# Side-chain swaps in a nanobody modelled against a DUF3168 protein

The nanobody covered a surface of strands and neighbouring loops on a bacterial DUF3168 domain-containing protein, a patch mixing aromatic, small and acidic side chains. All structures and outcomes here were computed, and none was confirmed by experiment.

Target sequence: MVGYMTLADVKNALLGVLPGKVYHHFAATGAVAPYIVWAEDGQSGSLYGDGKMVKQVMEGTIDLFTKQEYDPLFSEIQHALNNAGIGFRLNSVQFEEDTQIFHHEWVWNIPMGV

Starting binder sequence: QVQLVESGGGLVQTGDSLRLSCAASGRTFSLRVMGWFRQAPGKERELVAAILTKGGVTYYADFAKGRFTISRDNAKNMLYLRMSSLKPEDTAVYYCAAATFRGDPSDPDLYAYWGQGTQVTVSS

Predicted complex (target, then binder):
């Protein structure tokens, strides 16, 4: 059985794709595309034993910002998440006209210990 | 879409506290970041604080750290800014802002939705 994961596993998978341009929670001031922002959104599931939490599933999002509509980083992120055993789904693809930036959003899930 | 309405501004004395409120309505489920900006006369609009709508992680401008607290009531779709130890340089119009994705919280271009603003005046 595969053991539990941590938030660092999500971070490290993304750093493998785009070193130096991965931000937790908020992008740095003046960040320039391409870059990645990721965050934990909360617990999506839990298991209790004797009134104590013994297992949880953490859910969050990954946001990729690119100047190109079909940037290869899209596929590279999905590959990295698969290789790390991180569950994910593509949630949306958007184009922000004010900034001319393409935005891809995934939801990720990991099994976490308590 | 999303409408934002600020309230709670006014005239206060140096050292006073004040709580600003922002009511969000419409398609609020799509929001990822909310924030407070301020604009003093003759100055550019600047971030005061931001909060992730999920997870509740906060970000503060340097001038706000230790004096201001951003918070959110998810059930009521309310954003708050508690300001304490107010100084004359805090005098500005304060704006509630919201974004549908995460990014640089200090960049006004991140935020698609803005309130009309509420004036805060801090006298000597």

Residues are numbered sequentially along each chain, not by an antibody scheme. Every swap was in the binder. Each candidate was built on the incumbent, the best design so far, and its swaps were kept only if it ranked higher.

## 1. Swaps in CDR1 and CDR3

This candidate combined R32->K, F101->Y, R102->H and D104->S. Binder R32 had formed a salt bridge with target E105, and F101 had rested on target F65 and H103. R102 had lain against target V37 and A39, paired with D41 and hydrogen-bonded to T61, while D104 had contacted target T29 and G30. Adding the four swaps was predicted to tighten binding, and the candidate became the incumbent.

K32 took over the salt bridge to target D41, and Y101 kept the aromatic contacts. H102 retained the packing and the T61 bond while adding hydrogen bonds to target D63. S104 sat against target A27 and bonded to the A28 backbone. This redistribution of polar partners may have helped, but no swap was isolated.

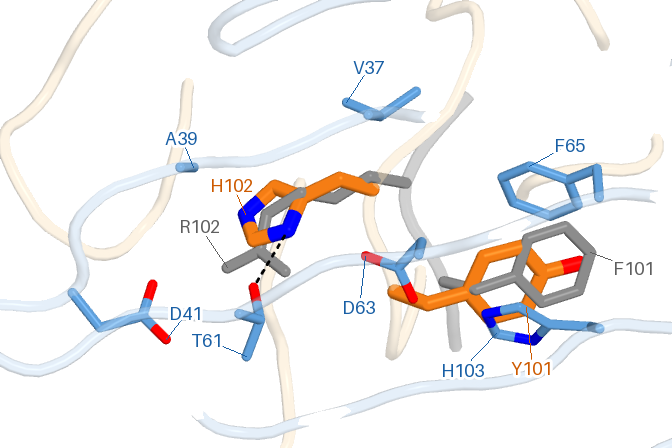
Binder R102->H and F101->Y near target D41, T61, D63 and F65, with old side chains gray, new ones orange and target residues blue. Here and below, any dashes link polar atoms that lie close in one sampled model; the text counts only contacts that most of the models share.

## 2. Swaps in CDR2 and CDR3

The swaps were I51->G, L52->I, Y59->T and S104->Q. Binder I51 had grazed target F26, L52 had covered H25 and F26, and Y59 had touched F26 and hydrogen-bonded to T29. S104 had contacted target A27 and A28. Carrying these, the binder was predicted to bind much like the incumbent.

I52 and T59 still met target F26, but lost H25 and T29 respectively. Q104 bonded to the backbone of target G30 and A31, perhaps offsetting those losses.

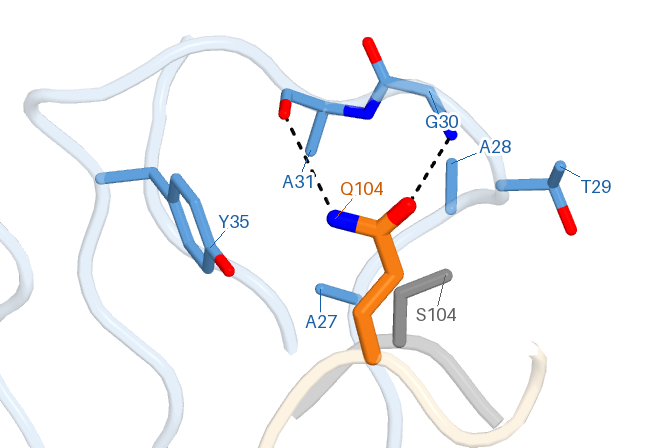
Binder S104->Q beside target A27 through A31.

## 3. Swaps at 50, 51, 100 and 104

This candidate carried A50->G, I51->V, T100->A and S104->G. Binder A50 and I51 had brushed target F26, T100 had brushed E105, and S104 had bonded to the A28 backbone. The variant was predicted to engage the target far less strongly than the incumbent did.

No reliable binding arrangement emerged. The new glycines may have loosened the binder's loops, and G104 lacked a hydroxyl for hydrogen bonding.

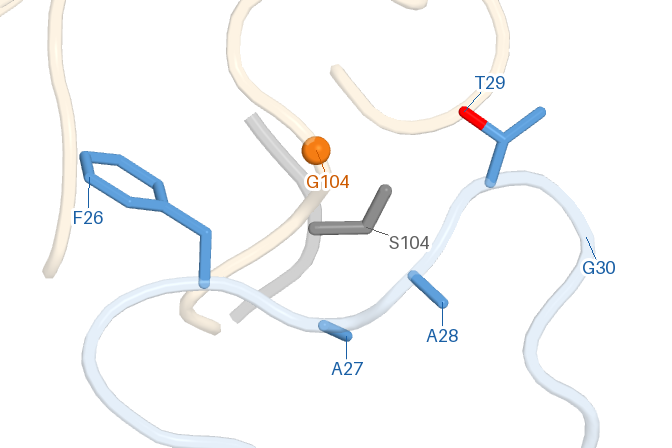
Binder S104->G beside target F26 through G30.

## 4. Swaps across the three CDRs

The swaps were V33->R, V57->T, H102->S and S104->T. Binder V33 had skimmed target F26, and V57 had leaned on H25 and F26. H102 had contacted target V37, A39, T61 and D63, and S104 the A27 and A28 pair. Predicted binding was much lower.

The complex could not be modelled with confidence. Removing the histidine ring or placing a bulky charge near target F26 could each have contributed.

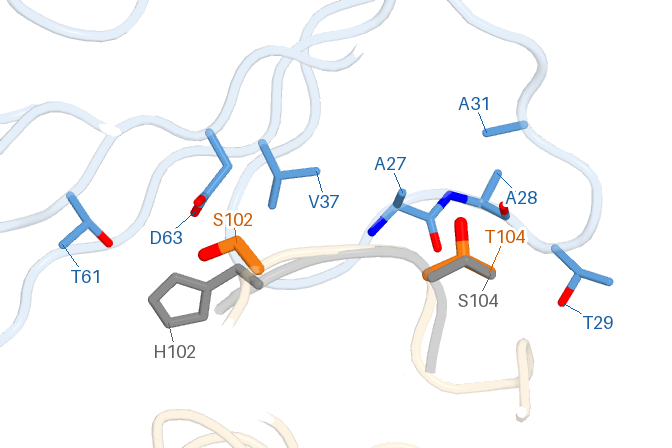
Binder H102->S and S104->T, overlaid on the earlier design's pose, near target A27, A28, V37, T61 and D63.

## 5. Swaps at 51, 58, 102 and 105

This candidate combined I51->T, T58->I, H102->N and P105->A. Binder I51 and T58 had lain at the fringe of target F26, P105 had pressed against it, and H102 had bonded to target T61 and D63. Against the incumbent, the set likely lost heavily on predicted binding.

Its placement was too uncertain to assign contacts. Asparagine can hydrogen-bond but lacks histidine's ring, and alanine lacks proline's rigidity; either might have mattered.

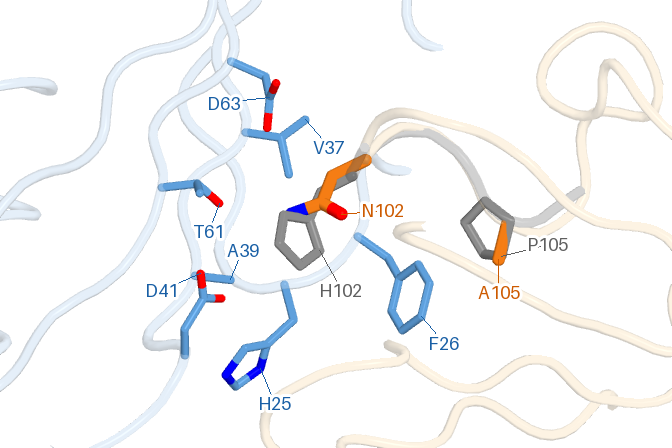
Binder H102->N and P105->A near target F26, V37, T61 and D63.

## 6. Swaps at 101 and 103

The swaps were Y101->S and G103->F. Binder Y101 had rested on target F65 and H103, and binder G103 had made a backbone-to-backbone hydrogen bond with target A27. Adding the pair was predicted to weaken binding greatly.

No dependable pose was obtained. Serine probably could not replace the aromatic packing, and phenylalanine may have crowded the loop.

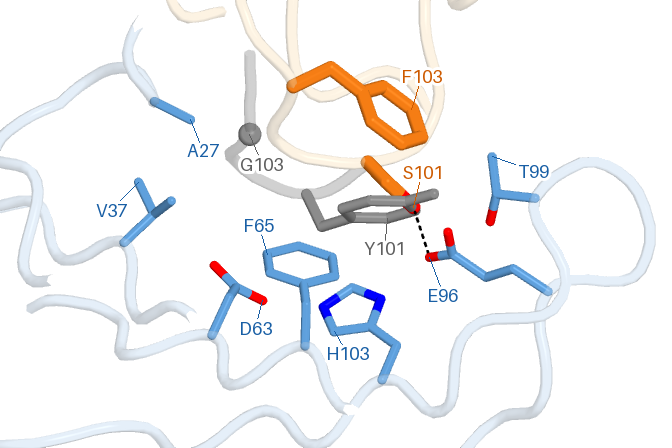
Binder Y101->S and G103->F near target A27, F65 and H103.

## 7. Swaps at 106 and 109

This candidate carried S106->T and D109->K. Binder S106 had hydrogen-bonded to target T29, and D109 had touched target T99. With both swaps, the binder was predicted to bind better than the incumbent, which it replaced.

Both contacts persisted, while binder Y59 lost its bond to target T29 and H102 its backbone bond to target D63. The contacts therefore did not explain the gain. Removing a negative charge near target D98 was one possible cause.

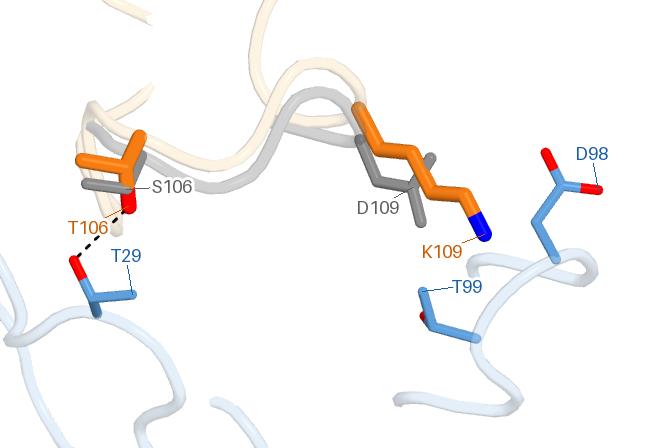
Binder D109->K and S106->T near target T29, D98 and T99.

## 8. Swaps at 32, 52, 103 and 106

The swaps were K32->R, L52->S, G103->M and T106->S. Binder K32 had paired with target D41, L52 had covered H25 and F26, and G103 and T106 had bonded to A27 and T29 respectively. In the model, this variant engaged the target far less strongly than the incumbent did.

R32, S52 and S106 made only glancing contacts, and binder H102 lost its bond to target D63. M103 kept the backbone bond and reached target F65. The lost salt bridge and added bulk at 103 were both plausible causes.

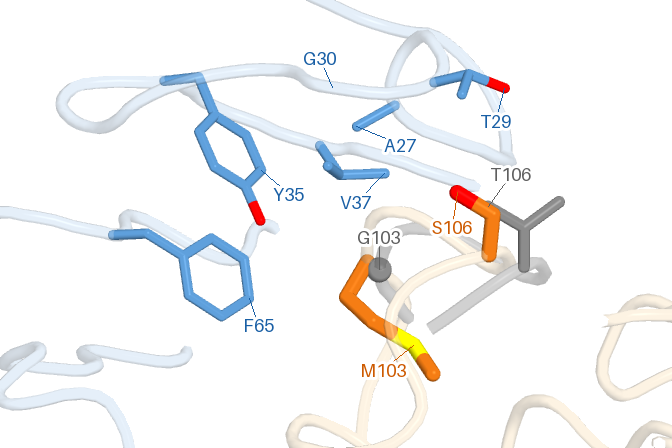
Binder G103->M and T106->S near target A27, T29 and F65.

## 9. Swaps at 59 and 102 to 104

This candidate combined Y59->M, H102->S, G103->L and S104->T. Binder Y59 had touched target F26, H102 had spanned V37, A39, T61 and D63, and G103 and S104 had bonded to the A27 and A28 backbone. Computed binding fell sharply.

M59 kept target F26, and L103 kept A27 while adding F65. S102 left the strands for the target H25 backbone, and T104 traded its contacts for packing on T29. CDR3 had apparently lost much of its anchoring.

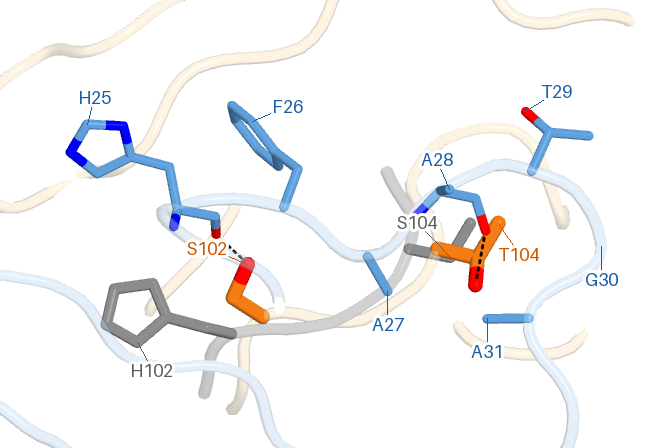
Binder H102->S and S104->T beside target H25 through A31.

## 10. A swap at 32

The only swap was K32->H, at the binder lysine paired with target D41. Against the incumbent, it was predicted to lose on binding by a wide margin.

H32 merely brushed target D41, T61 and E105. Histidine is shorter and mostly neutral, so the missing salt bridge probably accounted for the drop.

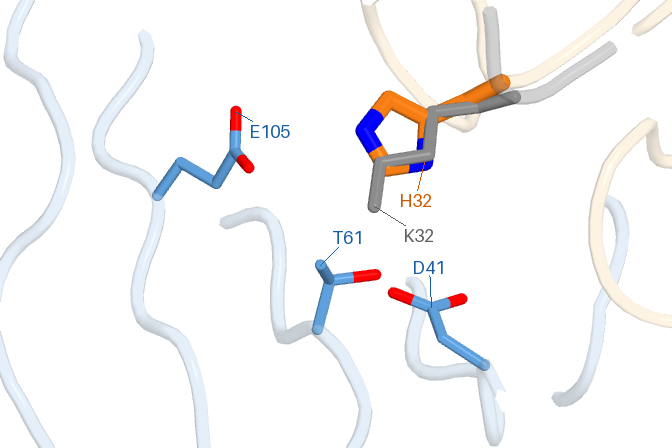
Binder K32->H near target D41, T61 and E105.

## 11. A swap at 55

This candidate carried G55->M, at a CDR2 position with no consistent target contact. Adding it was predicted to make binding tighter, and it became the incumbent.

M55 lay across target E40, D41 and G42. The flexible side chain appeared to cover previously unused surface, enlarging the interface.

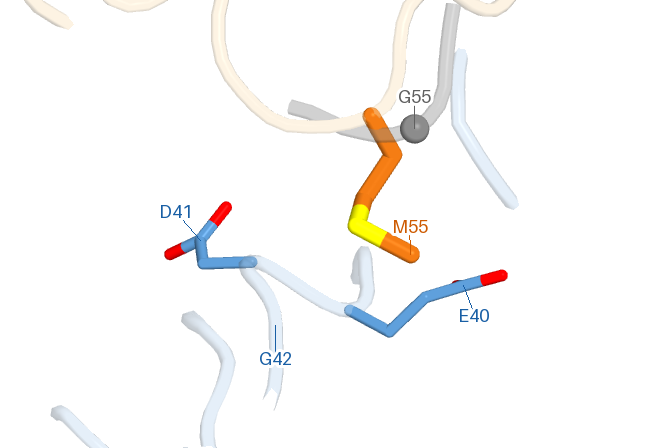
Binder G55->M beside target E40, D41 and G42.

## 12. Swaps at 52 and 109

The swaps were L52->S and K109->H. Binder L52 had covered target H25 and F26, and K109 had touched T99. Carrying both, the binder was expected to bind about as well as the incumbent.

S52 only grazed target F26, and H109 stayed on T99. Binder V33 moved onto target F26 and M55 from G42 to H25, possibly compensating for the leucine. Binder H102 exchanged its bonds to target T61 and D63 for one to the H25 backbone, suggesting that those bonds were replaceable.

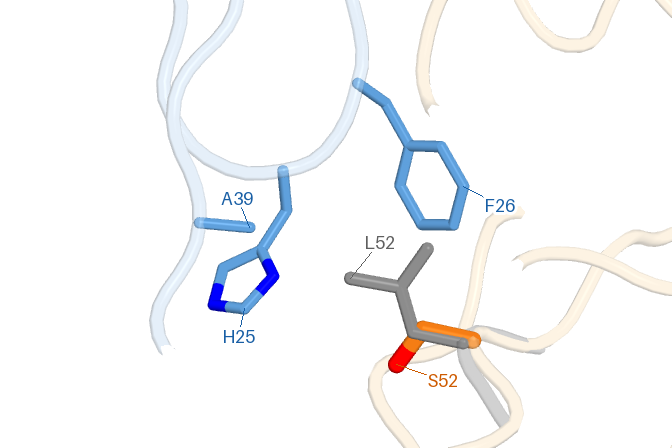
Binder L52->S near target H25, F26 and A39.

## 13. A swap at 106

The swap T106->E replaced a binder threonine hydrogen-bonded to target T29. The variant was predicted to engage the target about as strongly as the incumbent did.

E106 preserved the bond and added packing on T29, so a longer polar side chain evidently sufficed. The bond to target T61 passed from binder H102 to K32.

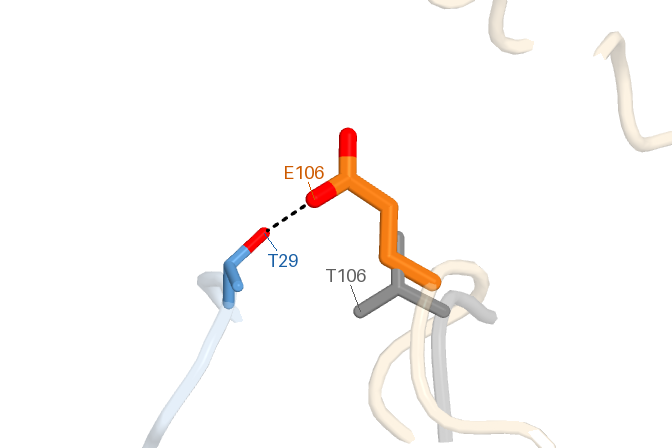
Binder T106->E beside target T29.

## 14. Swaps at 107 and 109

This candidate combined D107->E and K109->R. Binder D107 had no lasting target contact, and K109 had touched target T99. Predicted binding held steady.

E107 found no regular partner, and R109 remained on T99. Both swaps conserved charge, which probably explained the tie.

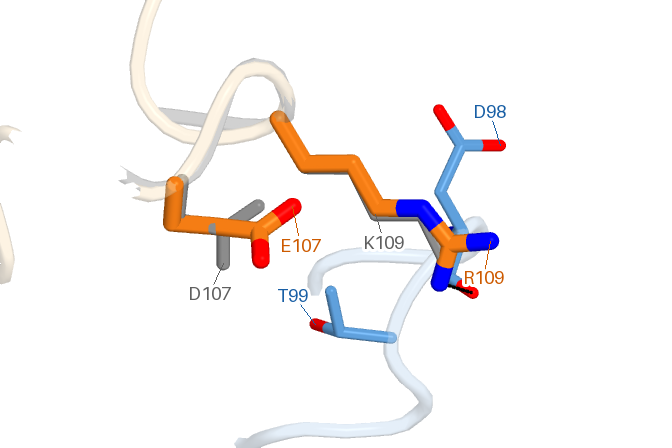
Binder K109->R and D107->E, with target D98 and T99.

## 15. Swaps at 57 and 109

The swaps were V57->Q and K109->T. Binder V57 had leaned on target H25 and F26, and K109 on T99. Against the incumbent, the pair likely tied on predicted binding.

Q57 gave up target F26 but hydrogen-bonded to H25 and E40, perhaps an even trade. T109 scarcely reached T99, suggesting that neither this contact nor a positive charge was essential.

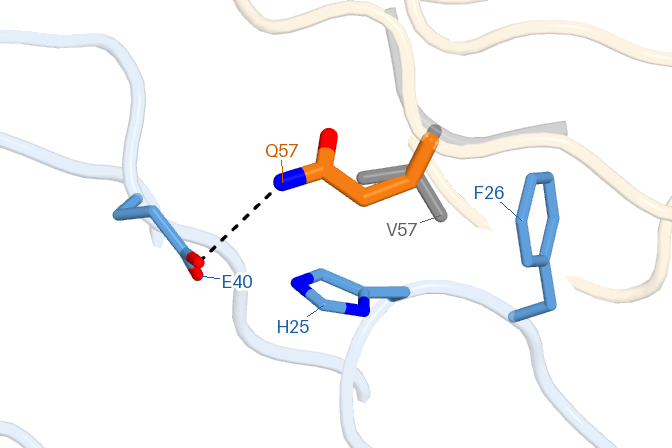
Binder V57->Q near target H25, F26 and E40.

## 16. A swap at 104

This candidate carried S104->Y alone. The binder serine had sat against target A27 and bonded to the A28 backbone. Adding tyrosine was predicted to make binding much weaker.

Y104 spread over target A27, A28 and T29 without that bond, and binder T106 lost its bond to T29. Since flexible glutamine had been tolerated in candidate 2, the rigid ring and lost hydrogen bonds were likelier causes than length.

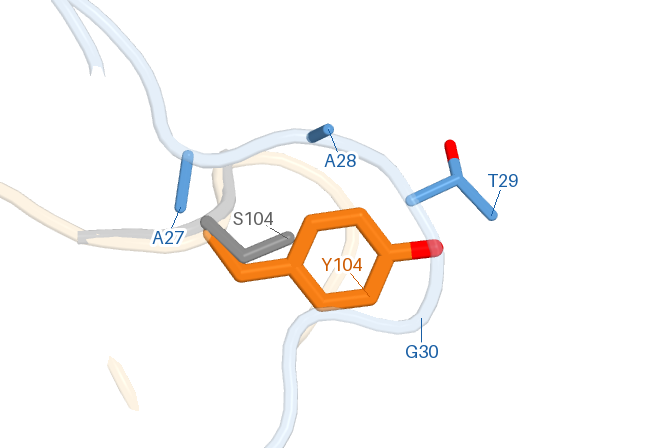
Binder S104->Y beside target A27 through G30.

## 17. Swaps at 57, 103, 104 and 106

The swaps were V57->N, G103->R, S104->V and T106->S. Binder V57 had touched target H25 and F26, while G103, S104 and T106 had bonded to target A27, A28 and T29 respectively. Carrying all four, the binder was predicted to bind far worse than the incumbent.

N57 bonded to target H25, and S106 still bonded to T29. R103 kept A27, added target Y35 and F65, and formed a salt bridge with E96. V104 lost the A28 bond. That loss, or strain from replacing glycine, may have outweighed the new contacts.

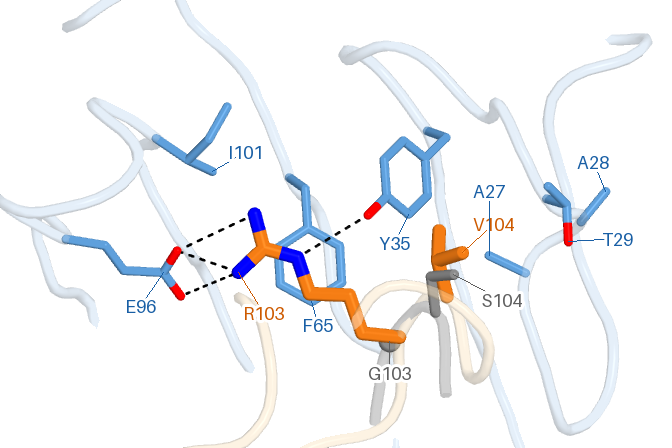
Binder G103->R and S104->V near target A27, A28, Y35, F65 and E96.

## The resulting design and the target's preferences

Candidate 11 was the overall best, carrying R32->K, G55->M, F101->Y, R102->H, D104->S, S106->T and D109->K. Its interface was modelled confidently, and its predicted binding far exceeded that of the start.

Final binder sequence: QVQLVESGGGLVQTGDSLRLSCAASGRTFSLKVMGWFRQAPGKERELVAAILTKMGVTYYADFAKGRFTISRDNAKNMLYLRMSSLKPEDTAVYYCAAATYHGSPTDPKLYAYWGQGTQVTVSS

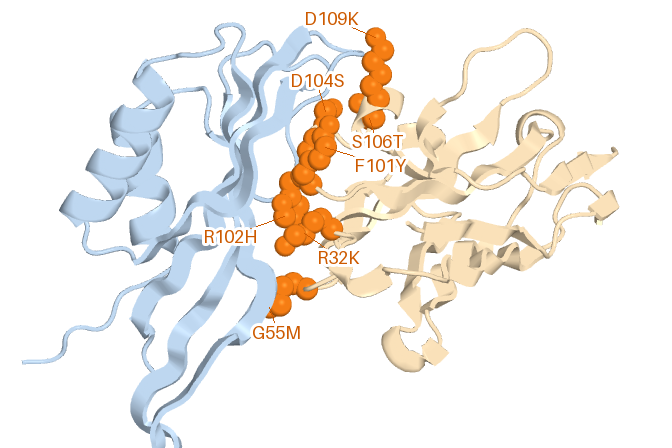
The whole final complex, with the target pale blue, the binder pale orange and side chains differing from the start as orange spheres.

The predictions favored lysine at binder 32 to pair with target D41, methionine at 55 to cover target E40 through G42, and a small hydrogen-bonding serine at 104 against the target A28 backbone. Single swaps supported each choice.

Evidence from combined swaps favored an aromatic ring at binder 101 against target F65 and H103, histidine at 102 over target V37 and A39, and glycine at 103 beside target A27. Binder L52, V57, Y59 and P105 surrounded target F26, although the first three tolerated some substitution. Threonine or glutamate served at binder 106 opposite target T29, and several non-acidic residues served at 109.

The predictions argued against histidine at binder 32 and tyrosine at 104. Every candidate that enlarged binder G103 or replaced H102 also fared far worse, though always alongside other swaps. Extra contacts were not enough when the polar anchors around them were lost.